Researcher: What surface does this 91-residue minibinder cover?

Modeller: A patch of loops and strands on a fibronectin type-III domain of human receptor-type tyrosine-protein phosphatase beta, mixing hydrophobic and polar side chains. All structures and binding effects here are computed estimates, untested by experiment.

Researcher: The target sequence is: PEPVKDLTLRNRSTEDLHVTWSGANGDVDQYEIQLLFNDMKVFPPFHLVNTATEYRFTSLTPGRQYKILVLTISGDVQQSAFIEGFTV

The starting binder is: SKRLQKYKEEASDANVAIIAYLQKNARGEEGERLKRMQPRAFHALQNFLAEDTLEALEELLRAVEELEKALPIPEVREMRRALEGARREMQ

In silico complex, binder last:
Amino acid sequence: PEPVKDLTLRNRSTEDLHVTWSGANGDVDQYEIQLLFNDMKVFPPFHLVNTATEYRFTSLTPGRQYKILVLTISGDVQQSAFIEGFTV
Amino acid sequence: SKRLQKYKEEASDANVAIIAYLQKNARGEEGERLKRMQPRAFHALQNFLAEDTLEALEELLRAVEELEKALPIPEVREMRRALEGARREMQ
């Protein structure tokens, strides 16, 4: 599968990060979104339906840089895109 | 150093498991109370990972111990165990 397109940080605050994307080309069974801090998962990976184009993380720690990873999953293969976000 | 990093990873994994448990199982008023208690541990973990000080670790342990009183599940016990190991490495 291909990564999602146009992965963009739309909004950020002291505790929230909001990302959007355009759906990946080709067959997509689902997306999986992950939140990392210092390369460790700090939130459970969350599966999203294949029509999802956004996600909002809430209750994050202020003043922290996170990596947001969106996996495109098709069968037993996957591809990823990521973006960094910083809470204020 | 390697042992400390391993304990940090174990605590992070346990934290993820606790959040997953609450997402799946916390319902009603008790669920909302637990969801209000869990963020203290979440924020304290990130503070410890960022600052790497004994003071931040002690606050994290206090948060996890309080959570364990209300939510005595294996995932919380594992987080406490890992953090106690980290404390031993830092002393």

How do they meet?

Modeller: Binder helix 1 follows the target loop from Met40 to Pro44, while helix 2 covers target Phe37, Thr61, Arg64 and Tyr66. Each step is compared with the baseline, the best design so far.

Researcher: The first step changes binder valine 16 to leucine and proline 39 to arginine. Val16 lies against target Lys41 through Pro44; Pro39, in helix 2, has no steady partner. Does this compromise binding?

Modeller: Yes, predicted binding is weaker, so the baseline stays. Leu16 keeps those partners and Arg39 meets target Ser59, but helix 1 loses contacts with target Met40 and Phe43. The larger leucine may displace its neighbours in this setting.

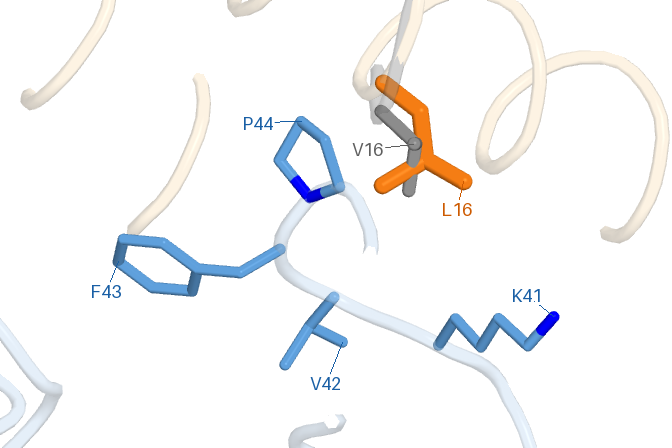
Valine 16 to leucine beside target Lys41 through Pro44, with the old side chain gray, the new orange and target residues blue. Only one of the repeated predictions is pictured each time, with dashes for its possible hydrogen bonds; the text counts only contacts that most of the models share.

Researcher: How does binding change with glutamine 23 to arginine plus proline 39 to arginine? Binder Gln23 grazes target Phe43 and Pro44.

Modeller: Predicted binding rises, and both are kept. Arg23 rests on target Pro44 while Arg39 only brushes Ser59. Arginine's reach may help at 23, though neither substitution is isolated.

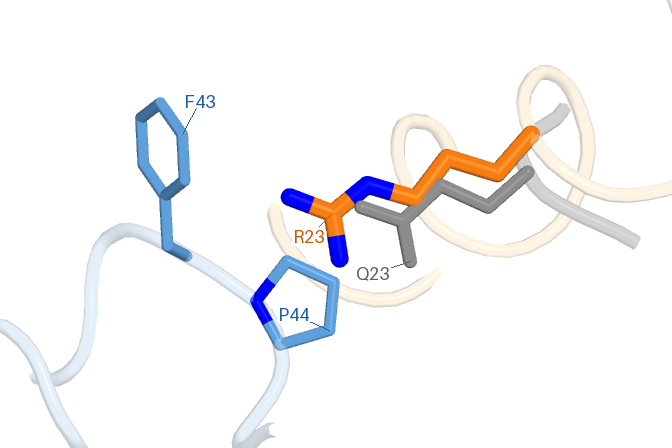
Glutamine 23 to arginine beside target Phe43 and Pro44.

Researcher: Do arginine 3 to leucine and arginine 39 to isoleucine improve complementarity? Binder Arg3 has no lasting contact, and Arg39 skims target Ser59.

Modeller: No, modelled binding worsens, and both are dropped. Ile39 settles on target Ser59, while binder His43 leaves target Thr61 for the backbone of Ser59 and Leu60, possibly a poor trade.

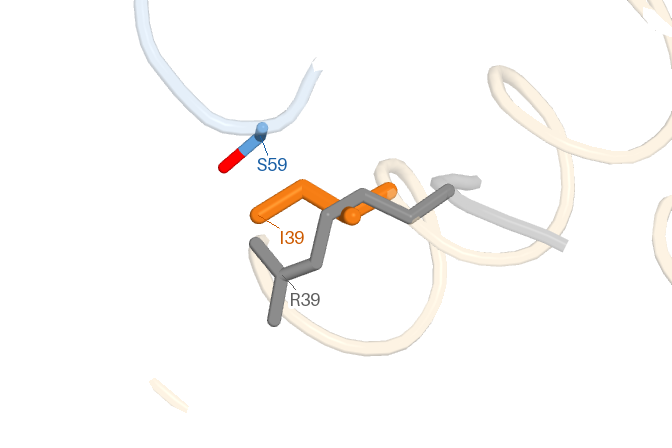
Arginine 39 to isoleucine beside target Ser59.

Researcher: Summarise the consequence of phenylalanine 42 to valine with glutamine 46 to lysine. Binder Phe42 touches target Val42, Phe43 and Leu60; Gln46 lies against target Phe37 and hydrogen-bonds to Thr61 and Tyr66.

Modeller: Greatly reduced predicted binding; neither is kept. The binder cannot be placed reliably, so new contacts are unknown. Lost aromatic bulk or a positive charge near target Arg64 could be responsible.

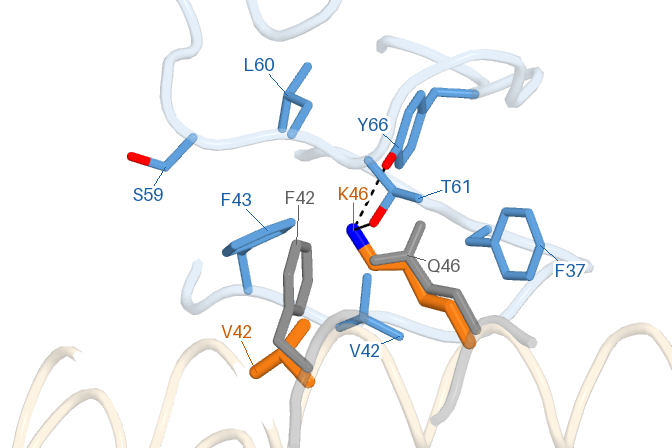
Glutamine 46 to lysine and phenylalanine 42 to valine among target Phe37, Val42, Leu60, Thr61 and Tyr66.

Researcher: Do isoleucine 19 to leucine and glutamine 46 to glutamate compromise binding? Binder Ile19 touches target Phe43 and Pro44, and Gln46 has those two hydrogen bonds.

Modeller: No, the prediction roughly matches the baseline, which stays. Both positions keep their partners, and Glu46 adds a salt bridge to target Arg64. That may be offset by binder Asn15 and Arg23 losing contacts with the target loop.

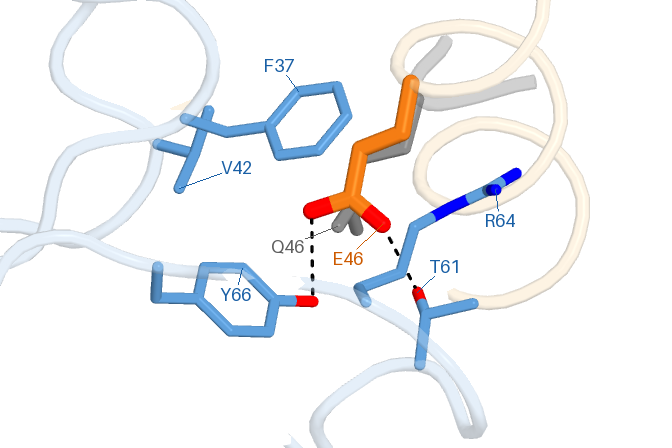
Glutamine 46 to glutamate near target Phe37, Thr61, Arg64 and Tyr66.

Researcher: Explain how valine 16 to leucine with glutamine 46 to valine changes binding. Binder Val16 still spans target Lys41 through Pro44, and Gln46 bonds to Thr61 and Tyr66.

Modeller: It boosts predicted binding slightly, and both carry forward. Leu16 keeps the loop contacts. Val46 gives up the hydrogen bonds and nestles against target Phe37, Thr61 and Arg64, while binder Ala50 and Glu51 engage Arg64 through packing and a salt bridge. Snug packing apparently can replace those bonds. Leu16 also featured in a losing pair, so its value is uncertain.

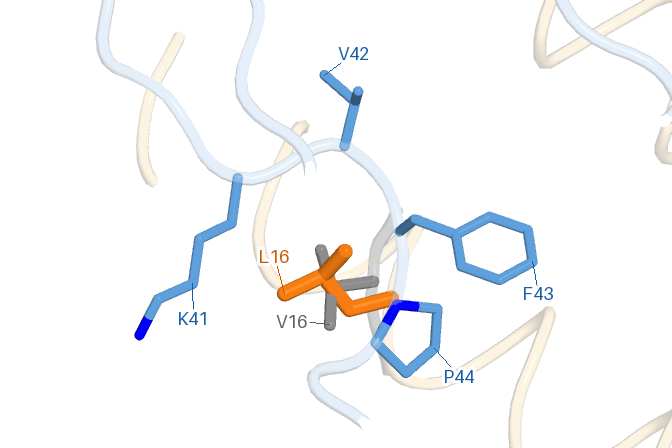
Valine 16 to leucine against target Lys41, Val42, Phe43 and Pro44.

Researcher: Starting from those contacts, do leucine 16 to valine and valine 46 to aspartate improve the fit?

Modeller: No, computed binding worsens sharply, and the baseline holds. Val16 keeps the loop contacts. Asp46 hydrogen-bonds to target Thr61 and Tyr66 but misses Phe37 and Arg64. Unlike the longer glutamate, it may bury a charge without a compensating salt bridge.

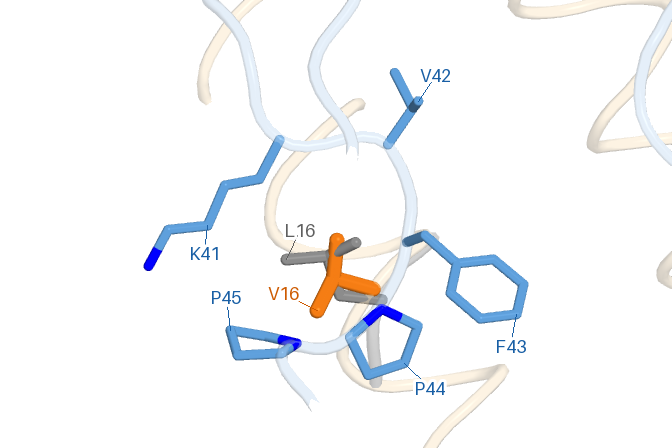
Leucine 16 to valine beside target Lys41 through Pro45.

Researcher: What follows from serine 12 to valine with phenylalanine 42 to histidine? Binder Ser12 touches target Met40, and Phe42 touches target Val42 and Leu60.

Modeller: Slightly reduced predicted binding, so neither stays. Val12 retains Met40, while His42 meets target Val42 and Phe43 but not Leu60, and helix 1 loses some loop contacts. A smaller, more polar ring may be an imperfect substitute.

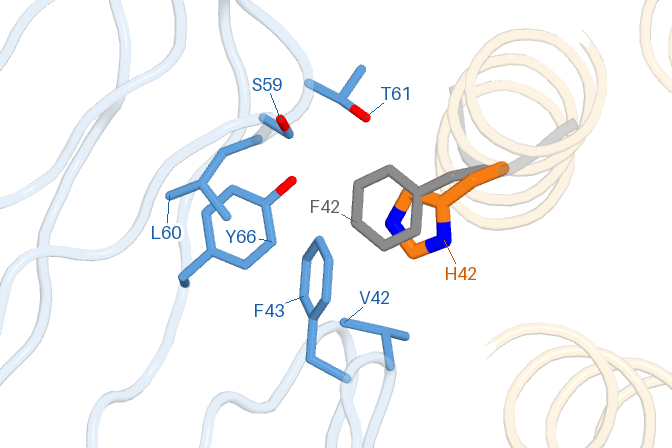
Phenylalanine 42 to histidine near target Val42, Phe43 and Leu60.

Researcher: Do glutamate 9 to arginine and isoleucine 19 to methionine compromise binding? Binder Glu9 grazes target Met40, and Ile19 now rests only on Pro44.

Modeller: No, they bring a slight predicted improvement and join the baseline. Arg9 still hardly reaches Met40, but Met19 covers target Phe43 and Pro44. Binder Arg23 gains target Phe46 and a hydrogen bond to the Pro44 backbone, although binder Asn15 loses its bond. Flexible methionine may fit this loop better.

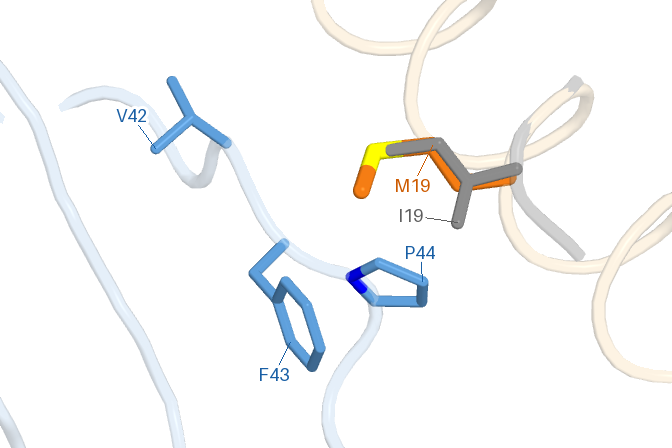
Isoleucine 19 to methionine beside target Val42, Phe43 and Pro44.

Researcher: How do phenylalanine 42 to isoleucine and alanine 50 to serine affect binding? Binder Phe42 sits on target Val42 and Leu60, and Ala50 on Phe37 and Arg64.

Modeller: They erode predicted binding severely and are discarded. No dependable bound arrangement emerges. Losing the ring at 42 is again a suspect, though serine's hydroxyl may also sit poorly against target Phe37.

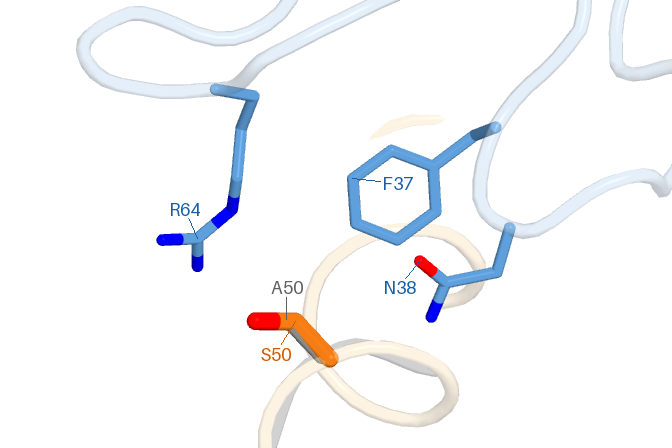
Alanine 50 to serine near target Phe37, Asn38 and Arg64.

Researcher: Do arginine 3 to glutamate and methionine 19 to arginine improve complementarity? Binder Arg3 has no steady partner; Met19 covers target Phe43 and Pro44.

Modeller: No, modelled binding is far worse, and neither is kept. Arg19 touches the same residues, but binder Arg23 loses target Pro44 and Phe46, perhaps through repulsion between the arginines. Glu3 makes no stable contact.

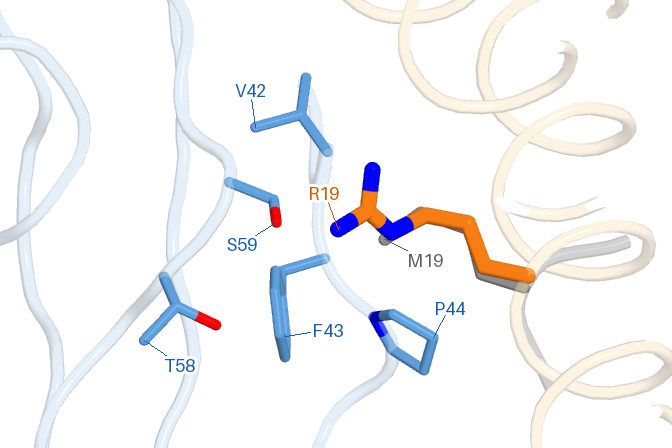
Methionine 19 to arginine near target Val42, Phe43 and Pro44.

Researcher: Summarise serine 12 to leucine with valine 46 to leucine. Binder Ser12 touches target Met40, and Val46 touches Phe37, Thr61 and Arg64.

Modeller: Much weaker predicted binding, leaving the baseline unchanged. Leu12 retains Met40, Leu46 exchanges target Arg64 for Tyr66, and binder Leu16 and Leu49 lose target Pro44 and Phe37, respectively. Added bulk may shift both helices.

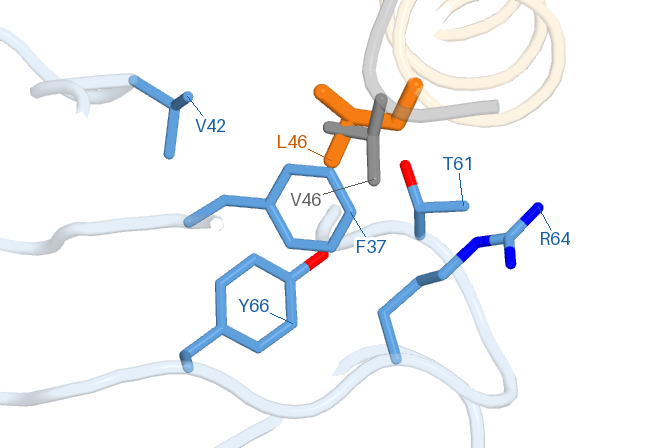
Valine 46 to leucine among target Phe37, Thr61, Arg64 and Tyr66.

Researcher: Do lysine 6 to arginine and isoleucine 18 to valine compromise binding? Both are in helix 1, without steady target contacts.

Modeller: No, predicted binding improves, and both carry forward. Neither new residue engages the target. Binder Arg23 gains a hydrogen bond to the target Pro45 backbone, but the contacts don't explain how the substitutions help.

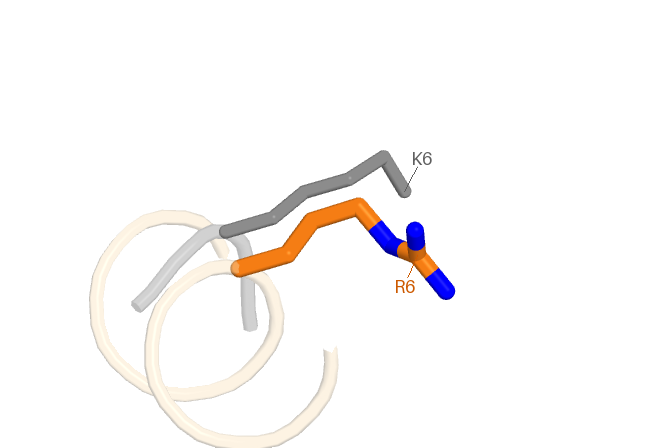
Lysine 6 to arginine, with no target residue close enough to draw.

Researcher: How does binding respond to serine 12 to asparagine with histidine 43 to arginine? Binder Ser12 brushes target Met40 and Lys41; His43 bonds to the target Leu60 backbone and lies against Thr61 and Pro62.

Modeller: Predicted binding falls steeply, so both are dropped. Asn12 bonds to the target Lys41 backbone. Arg43 shifts onto target Ser59 and Leu60, with a backbone bond to Thr61, while binder Arg39 loses its salt bridge to target Glu15. The long side chain may disturb a site that suits histidine.

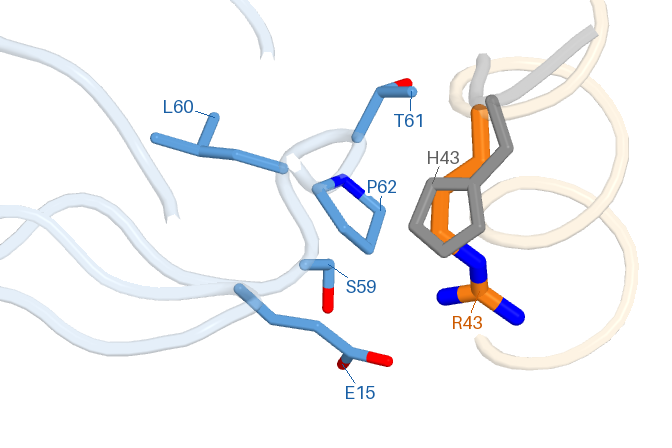
Histidine 43 to arginine near target Glu15 and Ser59 through Pro62.

Researcher: Do valine 46 to asparagine and asparagine 47 to serine improve the fit? Binder Val46 contacts target Phe37, Thr61 and Arg64, and Asn47 hydrogen-bonds to Arg64.

Modeller: No, computed binding is far worse, and neither stays. Asn46 bonds to target Thr61 but loses the packing, and Ser47 scarcely reaches Arg64. The new bond probably cannot repay those losses.

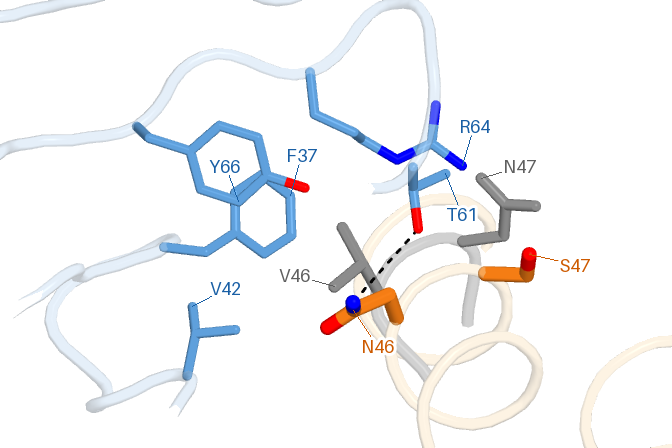
Valine 46 to asparagine and asparagine 47 to serine near target Phe37, Thr61, Arg64 and Tyr66.

Researcher: Which design is best overall?

Modeller: The one carrying Arg6, Arg9, Leu16, Val18, Met19, Arg23, Arg39 and Val46: SKRLQRYKREASDANLAVMAYLRKNARGEEGERLKRMQRRAFHALVNFLAEDTLEALEELLRAVEELEKALPIPEVREMRRALEGARREMQ

It is predicted to bind far better than the start, with a confidently modelled interface.

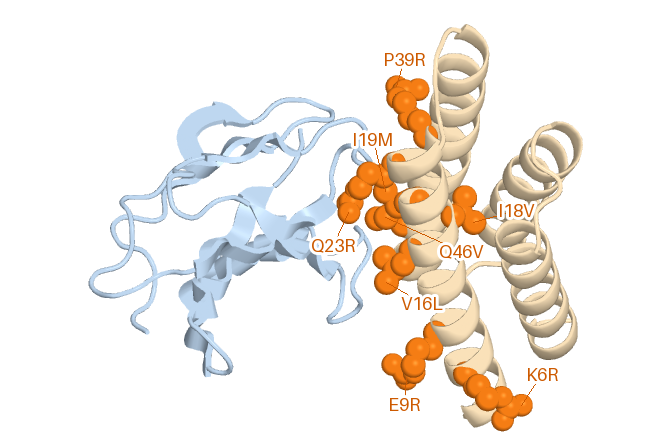
The final complex, with the target pale blue, the binder pale orange and side chains that differ from the start as orange spheres.

Researcher: What does this target want from a binder?

Modeller: On helix 1, the predictions favor hydrophobic residues at 16, 19 and 20 against the target loop around Pro44, and Arg23 reaching its backbone and Phe46.

On helix 2, they favor an aromatic ring at 42 over target Val42 and Leu60, histidine at 43 beside target Thr61, and compact valine at 46, although glutamine and glutamate are tolerated. Nonpolar Leu49 and Ala50 cover target Phe37. Binder Asn47 and Glu51 provide polar partners for target Arg64, as binder Arg39 does for target Glu15.

They disfavor aliphatic replacements at binder position 42, arginine at 19 or 43, and lysine, aspartate, asparagine or leucine at 46. Because the substitutions come in pairs, each individual preference remains an inference.